Designing a minibinder against ribosomal protein bS6

The target is bS6, a protein of the small ribosomal subunit, from Alphaproteobacteria. Its site is a surface of beta strands with neighbouring loops and helices, where nonpolar and charged side chains lie together.

Target sequence: MALYEHTFIARQDLSTAQAEGLIEHFQQVLTDNGGSVSDTEYWGLKTMAYKINKNRKGHYAYMRSDAPSAAVQEMERLMRLHDDVMRVLTVRVDEHEEGPSAVIQAKNARDERGPRRDRGPRRD

Starting binder, 93 residues: EPSAVELFRRLLESFIHAFQANSSSNDEAAERMLRLMEILLFLLEAIEEGGSEDEDDYDEDDEEFYESEEDLRDQFYLAYDIVMLYLEGFRSQ

Here is the predicted structure of the unmutated complex.
Amino acid sequence: MALYEHTFIARQDLSTAQAEGLIEHFQQVLTDNGGSVSDTEYWGLKTMAYKINKNRKGHYAYMRSDAPSAAVQEMERLMRLHDDVMRVLTVRVDEHEEGPSAVIQAKNARDERGPRRDRGPRRD
Amino acid sequence: EPSAVELFRRLLESFIHAFQANSSSNDEAAERMLRLMEILLFLLEAIEEGGSEDEDDYDEDDEEFYESEEDLRDQFYLAYDIVMLYLEGFRSQ
Repeated sequence: MALYEHTFIARQDLSTAQAEGLIEHFQQVLTDNGGSVSDTEYWGLKTMAYKINKNRKGHYAYMRSDAPSAAVQEMERLMRLHDDVMRVLTVRVDEHEEGPSAVIQAKNARDERGPRRDRGPRRD
Repeated sequence: EPSAVELFRRLLESFIHAFQANSSSNDEAAERMLRLMEILLFLLEAIEEGGSEDEDDYDEDDEEFYESEEDLRDQFYLAYDIVMLYLEGFRSQ
């Protein structure tokens, strides 16, 4: 048993609901294999640093787990075989943080300071 | 299109500047970023070695981390994107 953080990217042509369904699906895979999931986050449809198959965006998803390594390996195997999952990253951690991830916290801080949303591509 | 090495170097320089400029650094955000940077270094080394050496150190013999070069590259770009999101927030704090 160890603590993990999981991030994956789903195809951009999925709806938000479909992307969130994938998160629930992989939660179930972990719990079916003896793990537990303490938290999940949907980070949104975001631009990727390197495009895949003409796609420049993907749905970013995040989970915190406490699981046997075998359960994580099985979930990752299924993620890599899944038609809608493009990228997977798992990080072992010593402890889970309480509350939203730094990504969500950073988004919230930026939203408080940004007077204009969707201002256009050019900022500088 | 910049290489993985070039992207990582730019990211590392940006992180060092942002981290040093915030002398009091938030413990949770800073620790998370440092862990992600360590993961980026690991993935970058794996990609550079895997390009010509499949069987040396962590290779196919390491079951937990056995992955094709394509998979390692995908993981690197995802980790890079995550660190960029963290740096964006760290600079705004």

All structures and effects on binding described here are computed, with none measured in the laboratory. Each design is made from the running best, initially the starting binder, and compared with it.

What do Glu67→Ile and Glu88→Tyr do to the binder? This design underperforms in silico. Glu67, in a loop, originally forms a salt bridge with target Arg80, though it also lies near target Glu76. Glu88, on helix 3, only grazes target Arg110. Losing the salt bridge may hurt, but the model cannot place the variant reliably, so its new contacts are unknown.

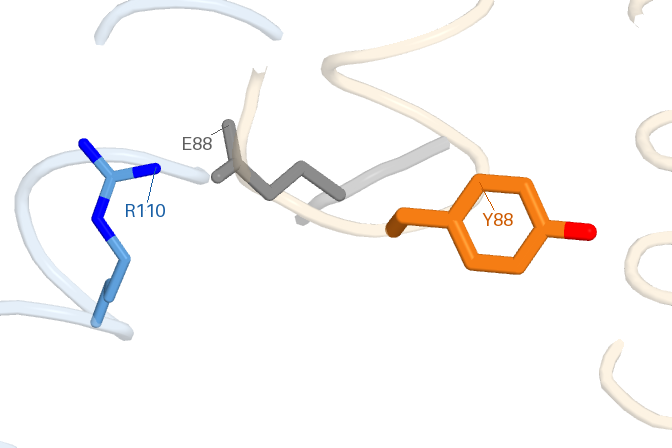
Glu88→Tyr beside target Arg110, with the old side chain gray, the new one orange and the target blue. Each close-up shows one of several predicted models, with close polar atoms joined by dashes; the text counts only contacts that most of the models share.

How do Tyr86→Phe and Glu88→Arg fare? The pair is inferior by the score. Tyr86 on helix 3 rests against target Ala102 and Val103, and phenylalanine keeps its ring but drops the hydroxyl. Arginine at 88 could repel target Arg110. With no dependable structure for the variant, either mutation could be responsible.

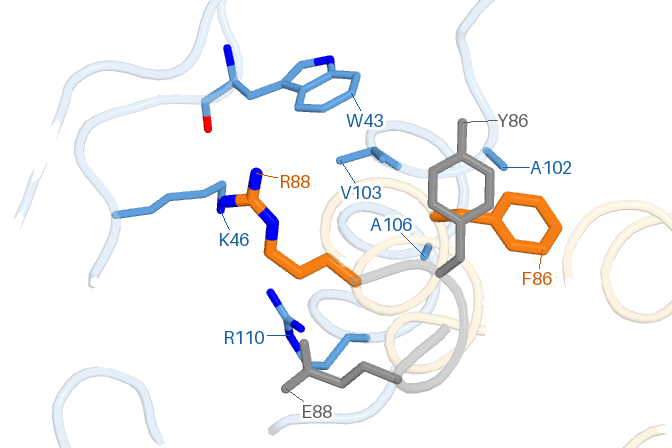
Tyr86→Phe and Glu88→Arg near target Ala102, Val103 and Arg110.

What follows from Glu28→Gln, Leu43→Asp and Tyr86→Met? They are predicted to diminish binding. On helix 2, Glu28 sits near the like charge of target Glu97, and Leu43 brushes target Leu89. Any relief from neutralizing Glu28 may be outweighed by putting a charge beside that leucine or losing the ring at 86. The new arrangement is uncertain.

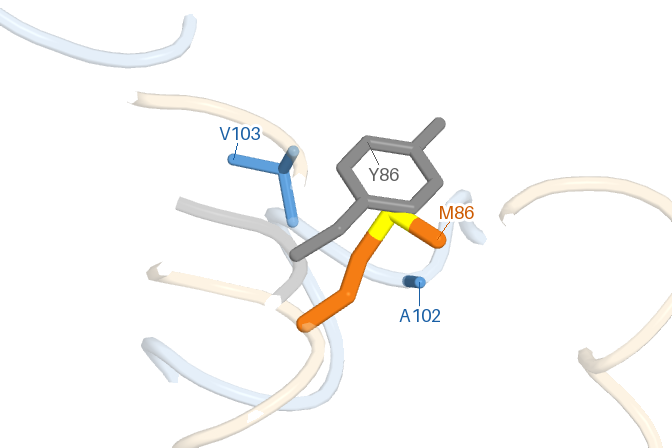
Tyr86→Met with target Ala102 and Val103.

What about Glu28→Lys, Tyr77→Ala and Asp81→Ala? The design is less likely to bind, by the model, and finds no clear position. On helix 3, Tyr77 lies against target Tyr50 and Arg87. Asp81 contacts target Met48 and hydrogen bonds to the target's Tyr60 and Ala49 backbone. Alanine supplies neither a broad ring nor side-chain hydrogen bonds, which plausibly explains the loss.

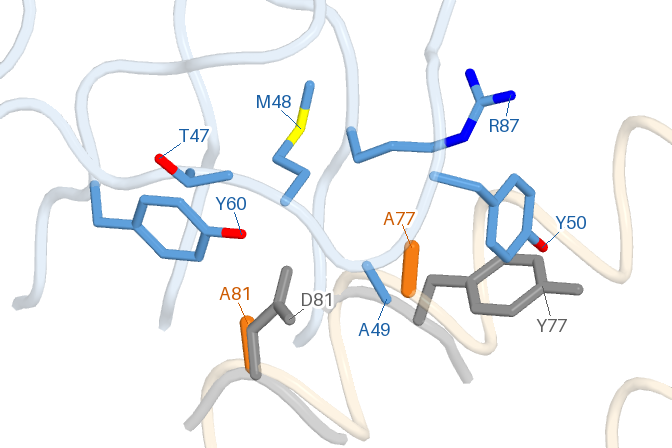
Tyr77→Ala and Asp81→Ala among target Met48, Ala49, Tyr50, Tyr60 and Arg87.

How does the binder respond to Glu1→Phe, Glu64→Tyr and Asp71→Glu? It performs about the same in silico, and the mutations are not kept. Glu1 hydrogen bonds to target Tyr50, whereas phenylalanine merely skims target Lys51. Positions 64 and 71 lose faint contacts. Elsewhere, binder Arg32 gains contacts with target Glu5 and the Glu95 backbone, and binder Arg35 meets target Val91, so gains and losses may cancel.

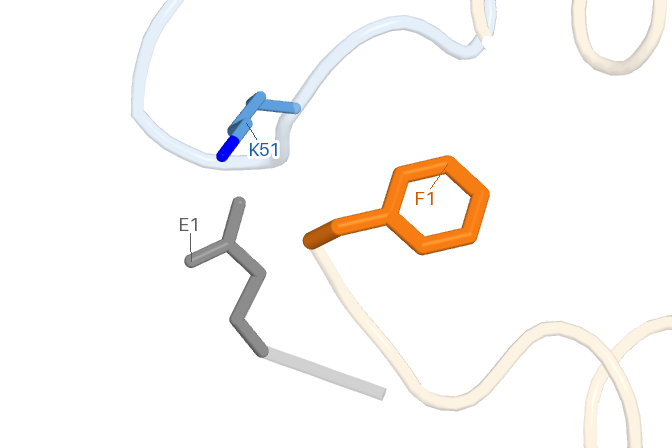
Glu1→Phe beside target Lys51.

What happens with Gln75→Phe, Leu78→Gln and Glu88→Leu? This combination underperforms in silico. Binder Gln75 leans on target Leu89, while Leu78 nestles among the target's strand residues Thr7, Ile9, Arg87, Val88 and Leu89. Burying a polar amide in that largely nonpolar patch is probably costly, although no trustworthy complex emerges to show it.

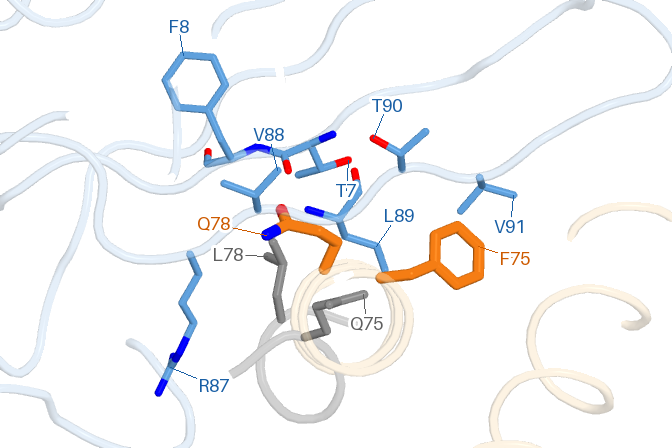
Gln75→Phe and Leu78→Gln near target Thr7, Arg87, Val88 and Leu89.

Do Glu28→Asp and Asp74→Pro help or hinder? They are predicted to diminish binding, and the binder's placement becomes unclear. Aspartate at 28 retains the negative charge that lay near target Glu97. Asp74 only lightly touches target Met86 and Arg87, but it belongs to helix 3, which proline could distort by removing a backbone hydrogen bond.

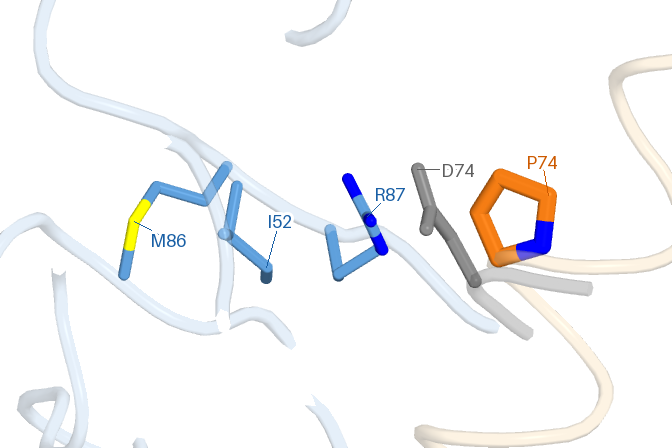
Asp74→Pro with target Ile52, Met86 and Arg87.

Where do Ile39→Val, Asp74→Tyr and Gln75→Leu lead? The result is inferior by the score. Ile39 on helix 2 sits against target Val91, and valine would offer less surface there. Tyrosine adds bulk near target Arg87, while leucine removes the amide beside target Leu89. The modelled complex is too uncertain to separate these effects.

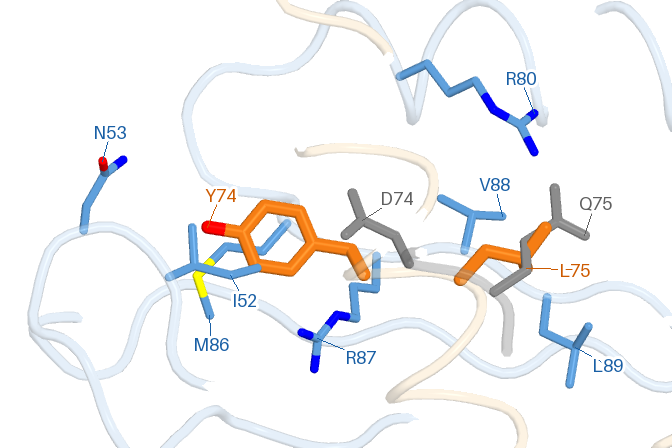
Asp74→Tyr and Gln75→Leu near target Arg80, Met86, Arg87 and Leu89.

What is the effect of Glu1→Gln, Glu67→Ile and Leu85→Val? By the model, binding becomes less likely, with no settled arrangement. Position 1, next to target Tyr50, loses its charge, and position 67 again cannot pair with target Arg80. Leu85 on helix 3 originally meets target Lys46. Valine is shorter and less suited to helices, so it may add to the cost.

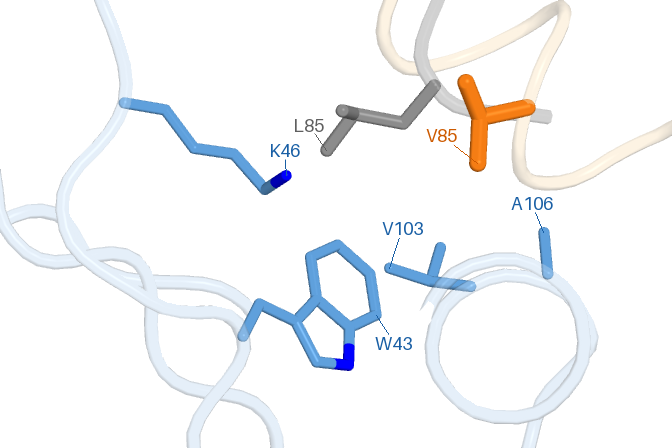
Leu85→Val among target Trp43, Lys46, Val103 and Ala106.

How do Asp71→Ala, Tyr77→Gln and Asp81→Glu compare with the running best? They underperform in silico. Position 71 has little contact to lose, but glutamine at 77 removes the ring against target Tyr50. Glutamate at 81 keeps the charge, yet its extra carbon may misalign the hydrogen bonds to target Ala49 and Tyr60. No reliable structure is available to check this.

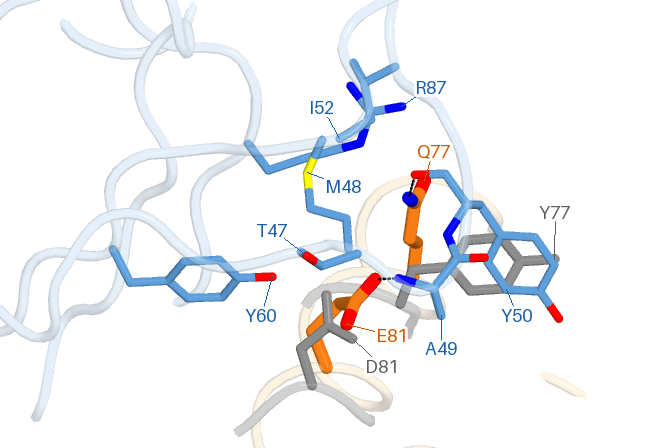
Tyr77→Gln and Asp81→Glu near target Ala49, Tyr50, Tyr60 and Arg87.

What comes of Glu64→His, Leu85→Asp and Glu88→Tyr? The design is inferior by the score and cannot be positioned with confidence. Both glutamates make only glancing contacts, with target Gln73 and Arg110 respectively. Aspartate at 85 might seem a partner for target Lys46, but lysine also has a long nonpolar stem, which leucine may suit better.

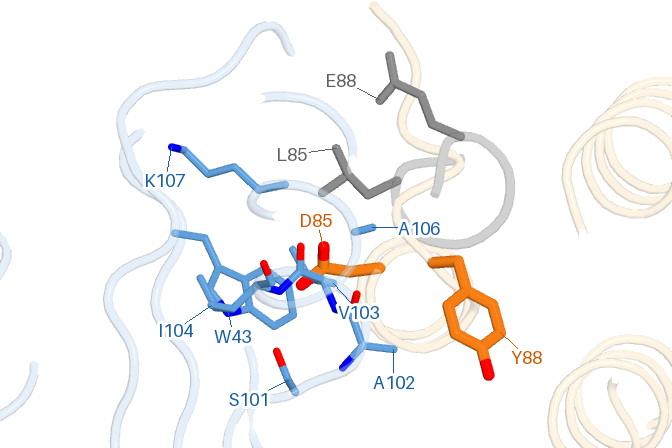
Leu85→Asp and Glu88→Tyr near target Trp43, Val103, Ala106 and Lys107.

What about Ala79→Gly and Gly89→Ala? This design outperforms the starting binder in silico and becomes the running best. Both positions are on helix 3. Position 79 grazes target Leu89 before and after. Gly89 scarcely reaches target Ala106, whereas alanine settles against target Ala102. The added methyl may fill a small gap and steady the helix, though the two mutations are not tested separately.

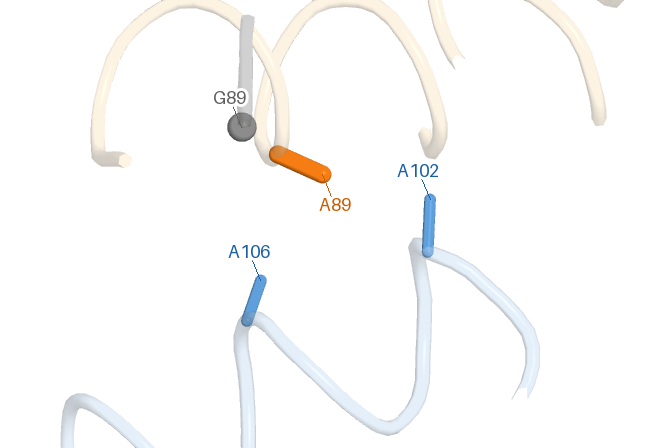
Gly89→Ala with target Ala102 and Ala106.

How do Asp81→Tyr, Leu85→Asp and Ala89→Trp fare? They are predicted to diminish binding greatly, leaving no credible complex. Tyrosine is unlikely to reproduce the hydrogen bonds of Asp81. Leu85 now lies against target Trp43, Lys46 and Tyr60, an awkward setting for a short acid, and tryptophan may be too large beside target Ala102. All three could contribute.

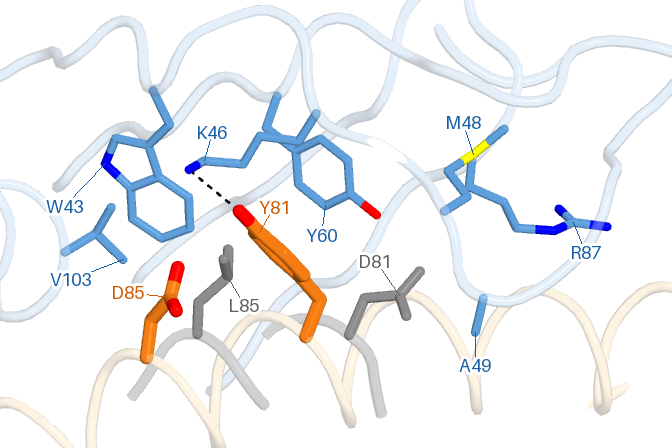
Asp81→Tyr and Leu85→Asp among target Trp43, Lys46, Ala49 and Tyr60.

What happens with Arg32→Lys, Asp71→Ile and Gln75→Lys? The design is more likely to bind, by the model, and all three are carried forward. Lys32 on helix 2 preserves the salt bridges to target Glu5 and Glu97. Ile71 presses against target Arg80, which aspartate hardly reached. Lys75 retains contact with target Leu89 but brings a like charge near Arg80. The added packing may outweigh that repulsion.

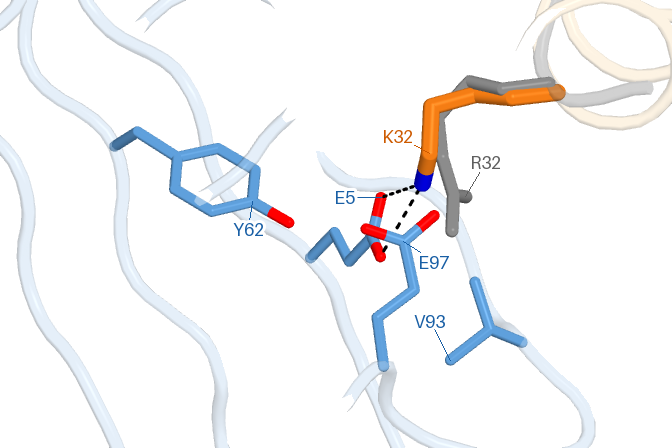
Arg32→Lys with target Glu5, Tyr62, Val93 and Glu97.

What do Arg35→Gln, Leu36→Gln and Tyr86→Lys do? Together they are far inferior by the score. On helix 2, position 35 loses its faint contacts, and position 36 trades a light touch on target Val91 for one on Glu5. Lys86 only skims target Glu5 and Val103, giving up tyrosine's packing against Ala102 and Val103. Binder Lys32 also loses its salt bridge to target Glu5, so the damage may extend beyond the mutated positions.

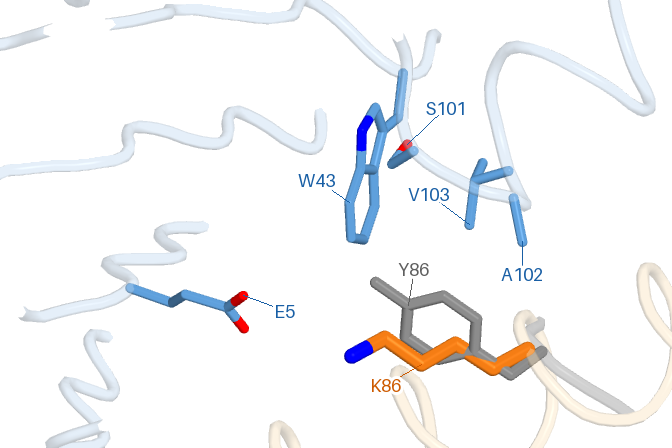
Tyr86→Lys near target Glu5, Trp43, Ala102 and Val103.

Where do Leu78→Tyr and Tyr86→Glu lead? The pair underperforms by a wide margin in silico. Tyrosine may crowd the patch that leucine occupies around target Thr7, Ile9 and Leu89, while glutamate would offer a charge to the target's nonpolar Ala102 and Val103. Both explanations rest on the old contacts, since the variant's position is unresolved.

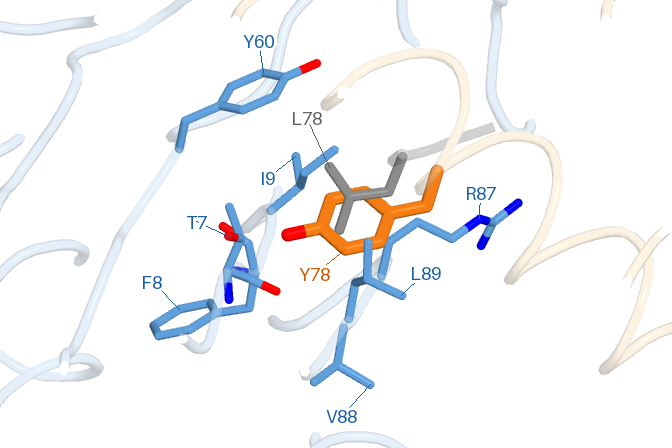
Leu78→Tyr among target Thr7, Ile9, Tyr60, Arg87 and Leu89.

How does the binder respond to Glu28→Asn, Asp74→Ser and Ser92→Ala? These mutations are predicted to boost binding, and they join the running best. Asn28 removes a like charge beside target Glu97 and now just brushes it. Asp74 has by this stage formed a salt bridge with target Arg87, which serine gives up, and Ala92 loses a faint contact with target Ala106. Reduced repulsion may be the benefit, but the contacts otherwise do not explain the gain.

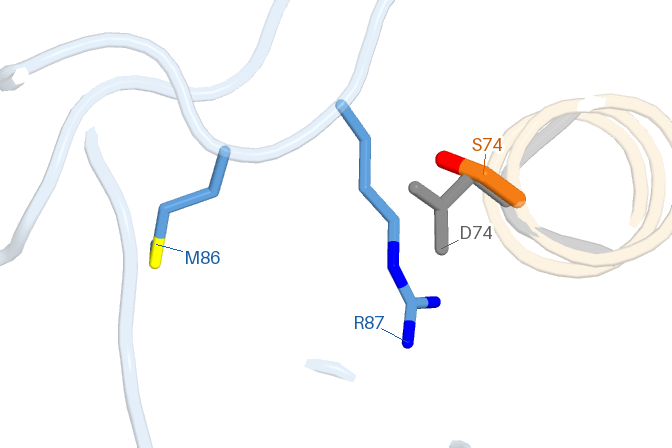
Asp74→Ser with target Met86 and Arg87.

What follows from Leu7→Gln, Gln20→Ala and Leu78→Ile? The design is far less likely to bind, by the model. On helix 1, Gln7 gains a slight touch on target Tyr50, and position 20 still makes no lasting contact. Ile78 keeps all of leucine's neighbours and adds target Phe8, so the contacts do not account for the drop. Isoleucine's branching may suit the helix poorly, or losing Leu7 may loosen the binder's own fold.

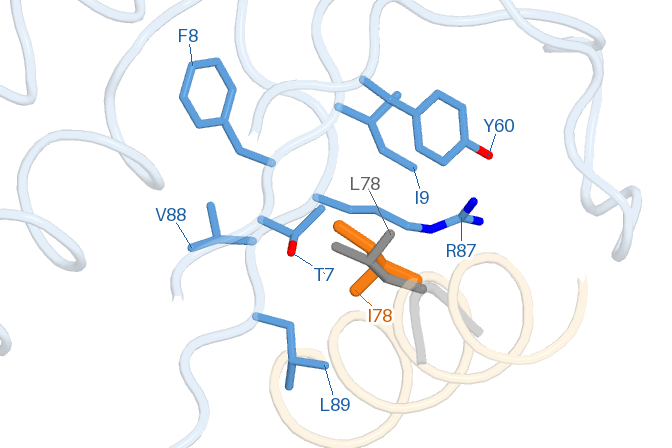
Leu78→Ile among target Thr7, Phe8, Ile9, Arg87 and Leu89.

The best design overall carries Glu28→Asn, Arg32→Lys, Asp71→Ile, Asp74→Ser, Gln75→Lys, Ala79→Gly, Gly89→Ala and Ser92→Ala. It far outperforms the starting binder in silico, and its interface is predicted with confidence.

Final sequence: EPSAVELFRRLLESFIHAFQANSSSNDNAAEKMLRLMEILLFLLEAIEEGGSEDEDDYDEDDEEFYESEEILRSKFYLGYDIVMLYLEAFRAQ

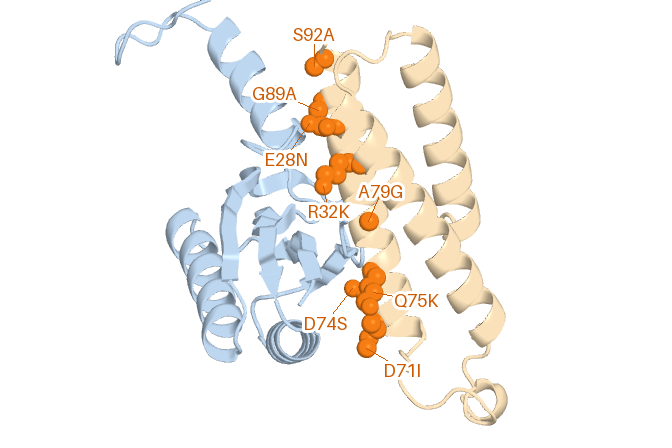
The final complex, with the target pale blue, the binder pale orange and side chains that differ from the start as orange spheres.

The predictions favor a binder that lays helix 3 across the target's strands and adjoining loop. At its centre are leucine at 78, against target Thr7, Ile9 and Leu89, and aspartate at 81, hydrogen bonded to target Ala49 and Tyr60. Tyrosines at 77 and 80 cover target Tyr50 and Ala49, nonpolar Ile82 and Leu85 meet target Trp43, and Tyr86 and a small alanine at 89 rest on target Ala102.

Around this core, the favored design has a positive charge at 32 for target Glu5 and Glu97, a neutral residue at 28, and isoleucines at 39 and 71 against target Val91 and Arg80. The predictions argue against charges at 85 or 86, proline within helix 3, and loss of the ring at 77. Even conservative replacements at 78, 81, 85 and 86 appear only in designs that underperform. Because every design combines mutations, these preferences are inferences, firmest where several different substitutions point the same way.